Interviewer: The target is a bacterial fluoroacetyl-CoA thioesterase, with this sequence: MEFNVREGMTAAMEIYVTENDTAIKLGSGNLRVLATPAMIALMENTSKSSVDLHLPFGYTTVGIDLNIKHIKASTVGMKIRCEAHLIKVEDKKLFFKVQAWDETGKIGEGNHTRYIVNSEEFMKKIQL

The starting design is a 66-residue minibinder: RMTLEELRREVEELERRAAEIPEEELAQLMLELSTKIHAMIMEGRDDPELKREAEALYERIRRIGQ

The two are predicted to dock like this:
Amino acid sequence: MEFNVREGMTAAMEIYVTENDTAIKLGSGNLRVLATPAMIALMENTSKSSVDLHLPFGYTTVGIDLNIKHIKASTVGMKIRCEAHLIKVEDKKLFFKVQAWDETGKIGEGNHTRYIVNSEEFMKKIQL
Amino acid sequence: RMTLEELRREVEELERRAAEIPEEELAQLMLELSTKIHAMIMEGRDDPELKREAEALYERIRRIGQ
């Protein structure tokens, strides 16, 4: 199967921090601030979005690695912008650089790896 | 969850409005629809007709972004 994904593909997404995105709500900390796993979920979603419509029908990507720093806390109601850049393609492995900012500056950055799979074949192998 | 007919109508509306929508917003709307189509197929189990129709809608969405 030929995949039309190339280095240089990008996406950006914006969210507003909600109560459900906070560390205290998700159980990852005790403070009412944007949880690290919520920032990472945004980074994954942004990375996935950069390649989604370049995949054939029935294909998607799954996350297989994350190396992320969460640099600064953000409060409920702040706007978060995330950018993902596809920096390397190795067969079905896609390597992304991810960065996120709130209204005061950069809040996180790092690398994320995704793998292209056929959705039905992937689910069949794990037998649900 | 949207039905196939509701998804088809949303794709048609997006096709009509595409030239009026800012590029970043258009891309986001296309991705949202494609995600809903994918979810519907994974929930549709063994329905080949649904899958065929969903694939056609997916290809229509991809052409909007081209």
């Amino acid at each position: 199967m030929e995949f039309n994904v190339r280095e240089g593909m990008t996406a950006a997404m914006e969210i507003y921090v909600t109560e459900n995105d906070t560390a205290i709500k998700l159980g990852s900390g005790n403070l009412r601030v944007l949880a690290t796993p919520a920032m990472i979920a945004l980074m994954e979603n942004t990375s996935k979005s950069s390649v989604d419509l370049h995949l054939p029908f029935g294909y998607t990507t799954v996350g297989i690695d994350l190396n992320i720093k969460h640099i600064k806390a953000s409060t409920v109601g702040m706007k978060i912008r995330c950018e993902a850049h596809l920096i390397k393609v190795e067969d079905k492995k896609l390597f992304f650089k991810v960065q996120a900012w709130d209204e005061t500056g950069k809040i996180g950055e790092g690398n994320h790896t995704r793998y292209i799979v056929n959705s039905e074949e992937f689910m069949k192998k794990i037998q649900l | 969850r949207m039905t196939l007919e509701e998804l088809r109508r949303e794709v048609e509306e997006l096709e009509r409005r595409a030239a009026e929508i800012p590029e970043e917003e258009l891309a986001q709307l296309m991705l949202e629809l494609s995600t809903k189509i994918h979810a519907m197929i994974m929930e549709g189990r063994d329905d080949p007709e649904l899958k065929r129709e969903a694939e056609a809608l997916y290809e229509r969405i991809r052409r909007i972004g081209q």

Where does it sit?

Designer: Its second and third helices cover a site centred on the target's helical Leu53 and loop residue Phe57, and also reach target Ser119, Glu120 and Met123. All structures and binding effects here are computed and would need confirming by experiment.

Interviewer: What does Gln28Phe do? This glutamine, on binder helix 2, only grazes target Met13.

Designer: Predicted affinity decreases sharply, and no reliable binding position emerges. The rigid, nonpolar ring may be a poor fit here.

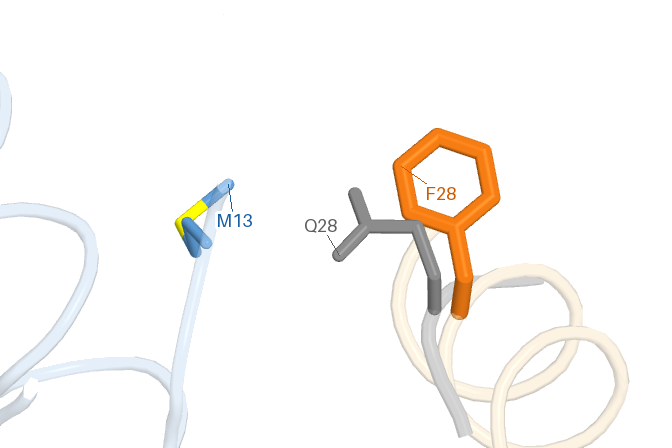
Gln28Phe beside target Met13, with the old side chain gray, the new one orange and target residues blue. In every panel, a dashed line is a polar contact in that particular model; the discussion ignores those that don't recur across predictions.

Interviewer: And Ala54Leu, on helix 3, where alanine rests against target Phe57?

Designer: It ranks better and becomes the best design so far. Leucine keeps that contact, probably covering more of the ring, and binder Ile41 now meets target Glu120.

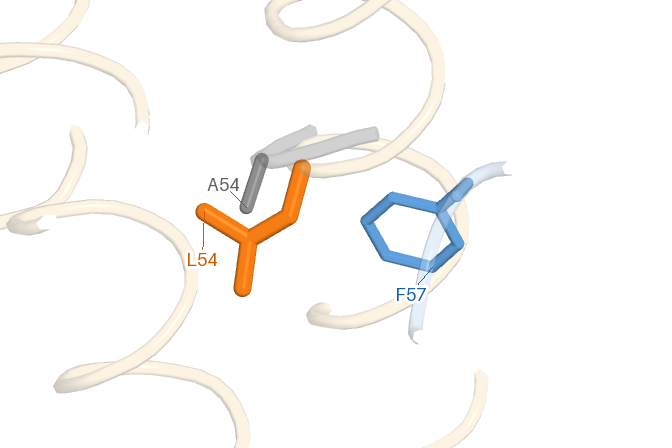
Ala54Leu beside target Phe57.

Interviewer: How does Gln28Met fare, replacing the glutamine near target Met13?

Designer: Predicted binding is greatly reduced, with no dependable placement. Even a flexible hydrophobic chain is disfavored, so glutamine's polarity may matter.

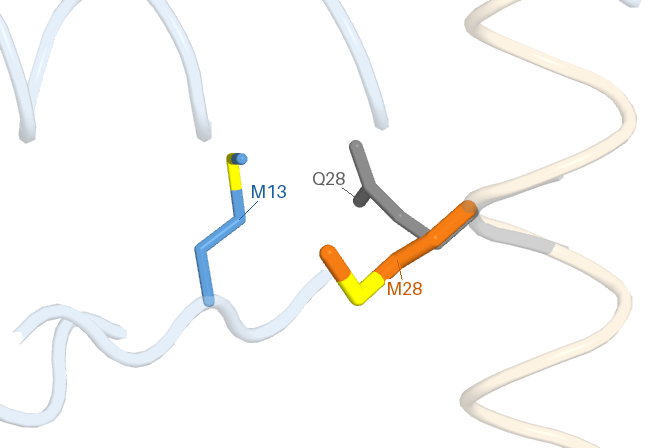
Gln28Met overlaid on the earlier pose, near target Met13.

Interviewer: Binder Leu31, on helix 2, lies against target Ser49, Asp52 and Leu53. What about Leu31Met?

Designer: This mutant ranks far worse. Methionine touches the same residues, but the binder shifts and its Met42 loses target Ser119. The longer chain may push the helix out of place.

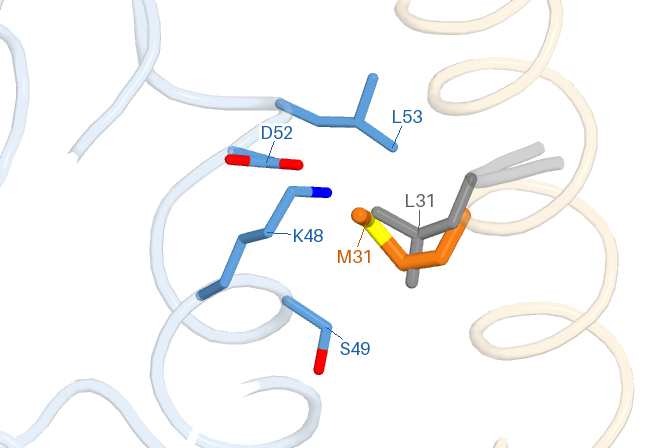
Leu31Met among target Lys48, Ser49, Asp52 and Leu53.

Interviewer: Leu54Ile swaps the leucine on target Phe57 for its isomer. What happens?

Designer: Predicted affinity decreases steeply, and the binder's position becomes uncertain. Branching next to the backbone may fit poorly here.

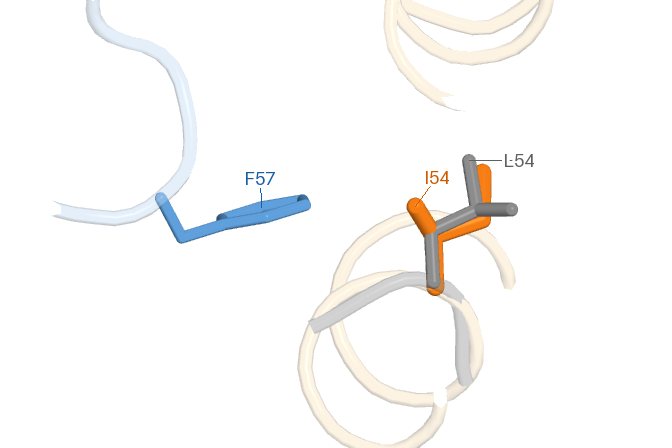
Leu54Ile overlaid on the earlier pose, beside target Phe57.

Interviewer: What of Met42Gln, on helix 2, where methionine contacts target Ser119 and Met123?

Designer: It is predicted to diminish binding greatly. Glutamine only brushes Met123, although binder Lys51 gains packing against target Glu120. Losing the hydrophobic contact between methionines is the likely cost.

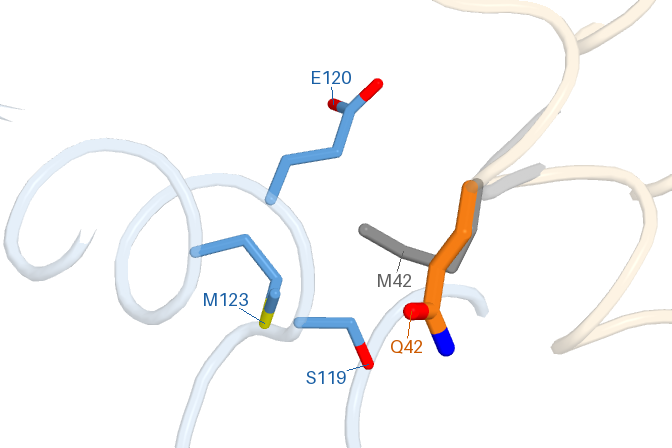
Met42Gln with target Ser119, Glu120 and Met123.

Interviewer: And Leu54Lys, again replacing the leucine against target Phe57?

Designer: It ranks far worse, without a convincing bound arrangement. A charged group is probably costly to bury against that ring.

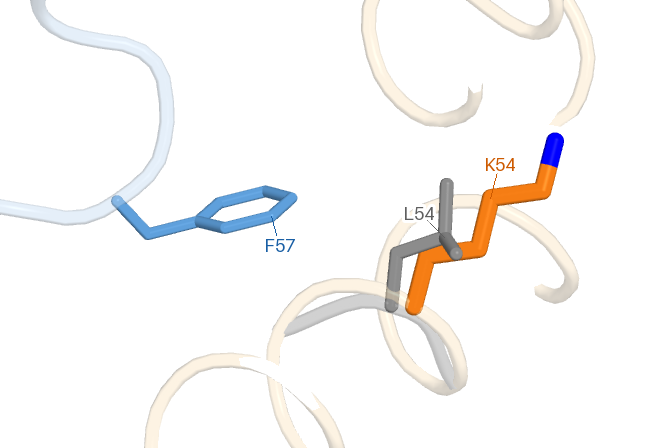
Leu54Lys overlaid on the earlier pose, beside target Phe57.

Interviewer: Leu31Val shortens the side chain touching target Ser49, Asp52 and Leu53. What follows?

Designer: Predicted binding is improved, so this substitution is kept alongside Leu54. Valine retains those contacts, while binder Gln28 settles against target Met13 and binder His38 against target Thr60. A compact residue may let helix 2 sit closer.

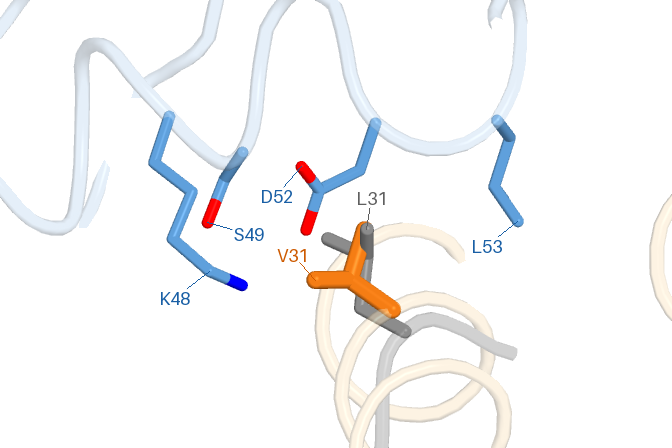
Leu31Val among target Lys48, Ser49, Asp52 and Leu53.

Interviewer: Besides touching target Thr60, that helix 2 histidine hydrogen-bonds to target Ser119. What does His38Met do?

Designer: Predicted affinity decreases greatly. Methionine lies against target Gly58 and Ser119, and binder Tyr58 picks up target Leu53, but these contacts apparently cannot replace the hydrogen bond.

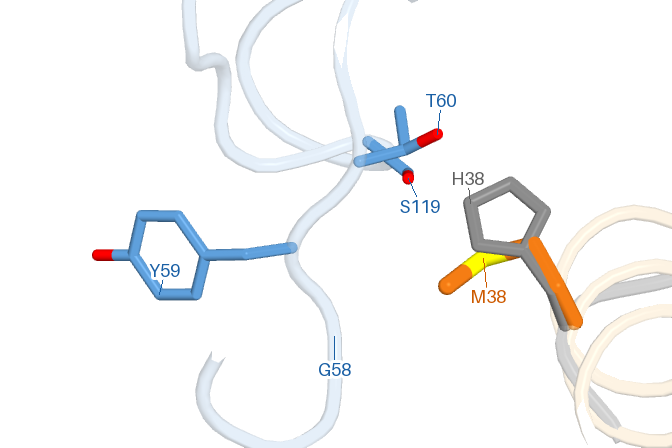
His38Met with target Gly58, Tyr59, Thr60 and Ser119.

Interviewer: On binder helix 3, Tyr58 leans on target Phe57 and hydrogen-bonds to the target backbone at Asp52 and Leu55. How about Tyr58Arg?

Designer: The mutant ranks far worse and cannot be placed reliably. Arginine can donate hydrogen bonds, but probably cannot reproduce the fit of a rigid ring tipped with a hydroxyl.

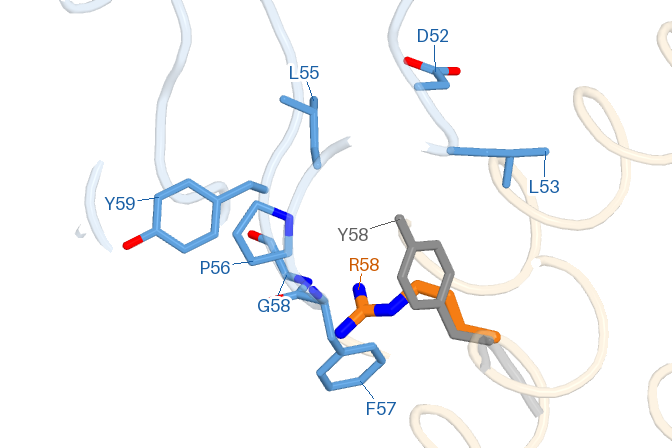
Tyr58Arg overlaid on the earlier pose, near target Asp52, Leu55 and Phe57.

Interviewer: And Glu55Phe, on the same helix, where glutamate flanks target Phe57?

Designer: Predicted binding is greatly reduced, with no clear docking position. The space beside Phe57 may suit glutamate's slim chain better than another ring.

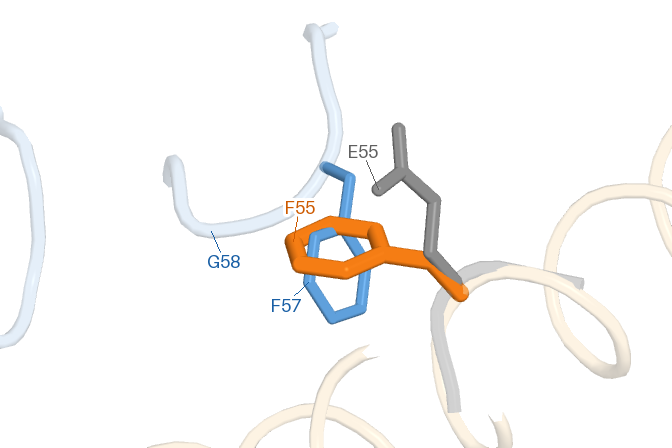
Glu55Phe overlaid on the earlier pose, near target Phe57 and Gly58.

Interviewer: Ser34, on binder helix 2, hardly reaches target Asp52 and Leu53. What comes of Ser34His?

Designer: It ranks worse. Histidine contacts both more fully, while binder Tyr58 gains contact with Leu53 but loses its hydrogen bond to the Asp52 backbone. That bond may be worth more than the added packing.

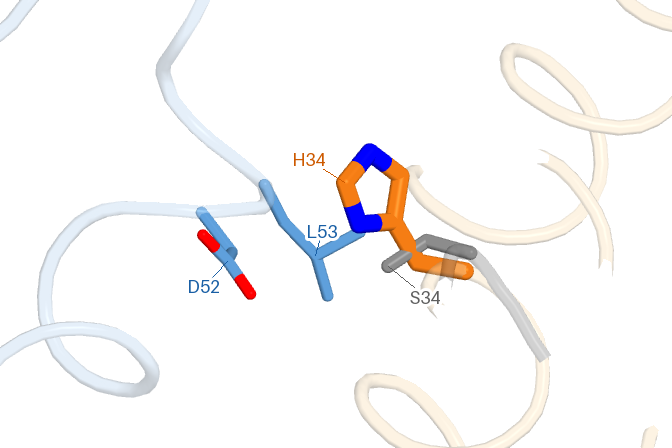
Ser34His beside target Asp52 and Leu53.

Interviewer: What about Ile61Met, on helix 3, where isoleucine touches target Leu53?

Designer: Predicted affinity decreases. Methionine keeps that contact and binder Arg45 reaches target Glu120, but binder Gln28, His38 and Arg62 lose their packing against target Met13, Thr60 and Leu53, respectively. The longer chain may loosen the wider fit.

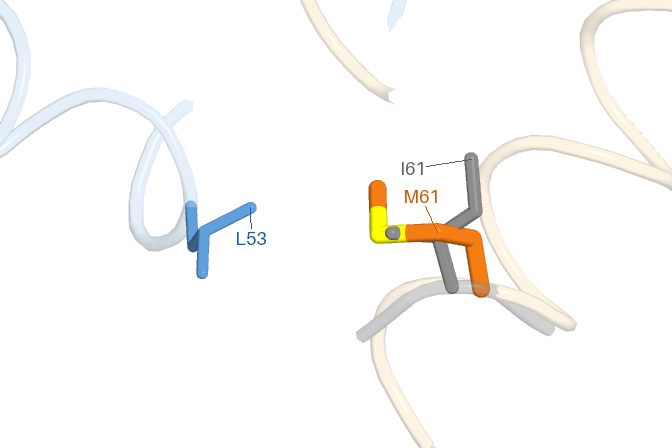
Ile61Met beside target Leu53.

Interviewer: Next along the binder, Arg62 rests on target Leu53 and hydrogen-bonds to that residue's backbone. How does Arg62Asn fare?

Designer: It is predicted to diminish binding severely, leaving the binder's placement unresolved. Asparagine is probably too short to make that bond.

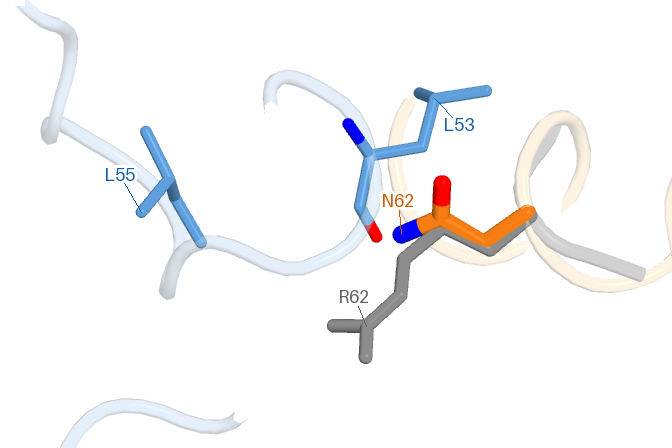
Arg62Asn overlaid on the earlier pose, near target Leu53 and Leu55.

Interviewer: And Leu54Val, at the leucine covering target Phe57?

Designer: It ranks far worse, with no trustworthy bound position. Like isoleucine, valine branches next to the backbone and favors helices less than leucine or alanine does, which may explain both results.

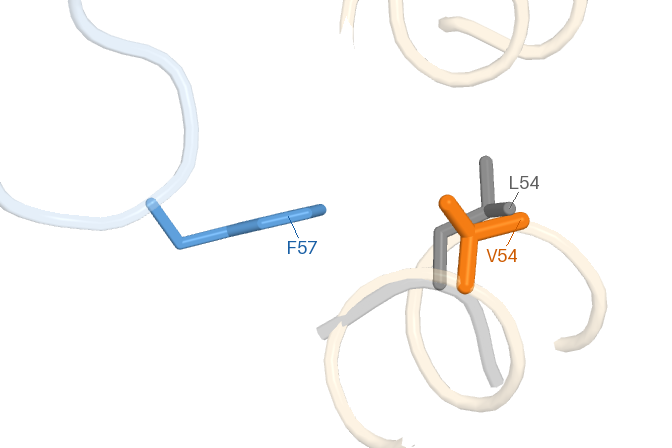
Leu54Val overlaid on the earlier pose, beside target Phe57.

Interviewer: Ile41, on binder helix 2, contacts target Phe57 and Glu120. What does Ile41Ala do?

Designer: It is predicted to boost binding and joins the best design so far. Alanine only skims Phe57, and binder His38 loses target Thr60, so the contacts do not explain the gain.

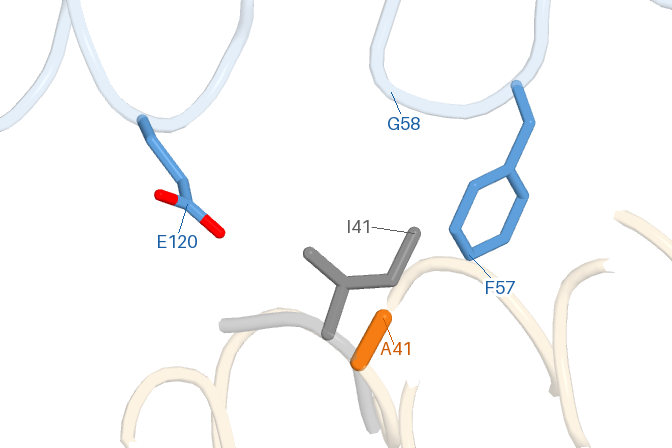
Ile41Ala with target Phe57, Gly58 and Glu120.

Interviewer: Glu55Asp takes one carbon from the helix 3 glutamate lying against target Phe57, while keeping its charge. What is the result?

Designer: Predicted affinity decreases sharply. Aspartate makes no consistent contact with the target, and the binder sits differently. Charge alone appears insufficient: glutamate may be long enough to lie along the ring without bringing phenylalanine's bulk.

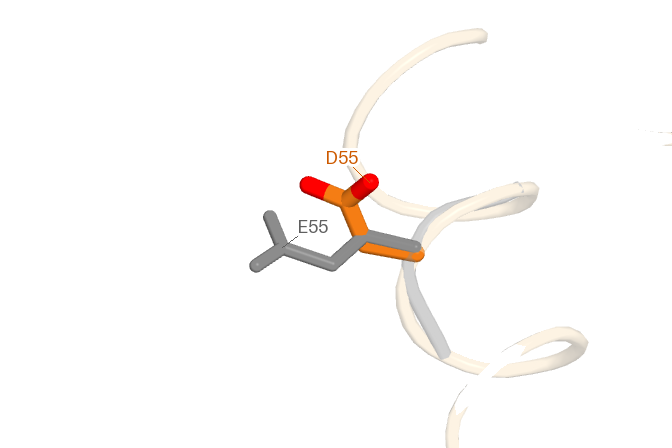
Glu55Asp with the earlier binder overlaid on the new pose, where no target residue is near enough to be drawn.

Interviewer: And Ala41Val, enlarging the alanine that skims target Phe57?

Designer: Predicted binding is essentially unchanged, so alanine stays. Valine and binder Lys51 both settle against Phe57, but that extra contact seems to bring no net benefit.

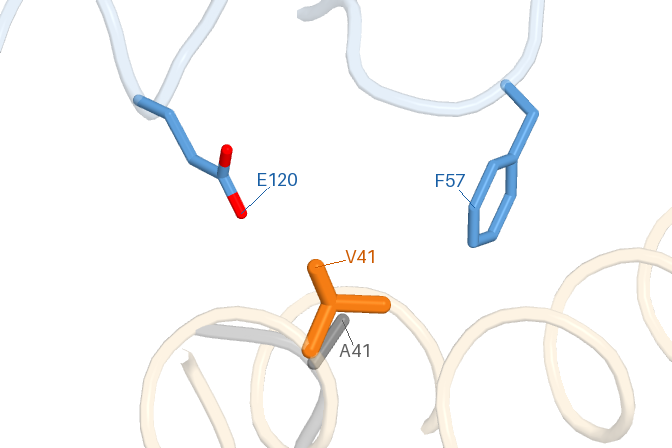
Ala41Val with target Phe57 and Glu120.

Interviewer: Which design ranks best overall?

Designer: The one carrying Leu31Val+Ile41Ala+Ala54Leu. It ranks far better than the start, and its interface is predicted with confidence. Its sequence is: RMTLEELRREVEELERRAAEIPEEELAQLMVELSTKIHAMAMEGRDDPELKRELEALYERIRRIGQ

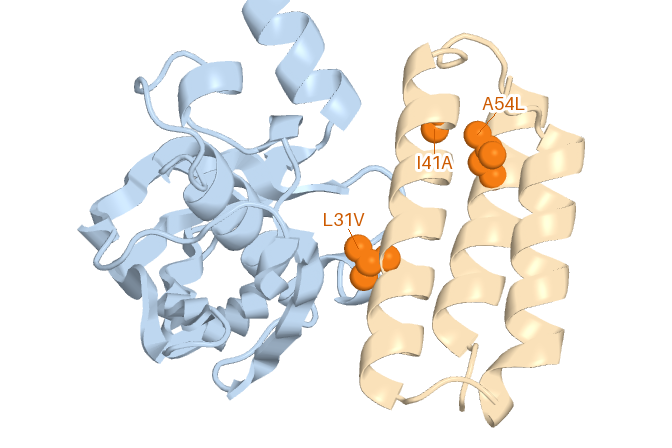
The whole final complex, with the target pale blue, the binder pale orange and the side chains of Leu31Val+Ile41Ala+Ala54Leu as orange spheres.

Interviewer: What does this target want from a binder?

Designer: The predictions favor a closely shaped fit around target Phe57 and Leu53. Against Phe57, the binder does best with leucine at 54, glutamate at 55 and tyrosine at 58, whose hydroxyl can also bond to the target backbone. Nearby position 41 prefers something small, either alanine or valine. Around target Leu53, they favor a compact valine at binder position 31, a small serine at 34, isoleucine at 61 and, at 62, an arginine long enough to reach the backbone.

Further out, they favor binder His38 for its hydrogen bond to target Ser119, hydrophobic Met42 against target Met123, and polar Gln28 beside target Met13. Binder Glu24 and Lys51 form modelled salt bridges with target Arg81 and Glu120, respectively, though no mutant tests their worth.

The predictions argue against lysine or branching next to the backbone at binder position 54, a shorter or aromatic side chain at 55, large hydrophobic residues at 28, methionine at 31 or 61, and glutamine at 42. They also disfavor giving up the hydrogen bonds made by binder His38, Tyr58 and Arg62, even where extra packing comes in exchange.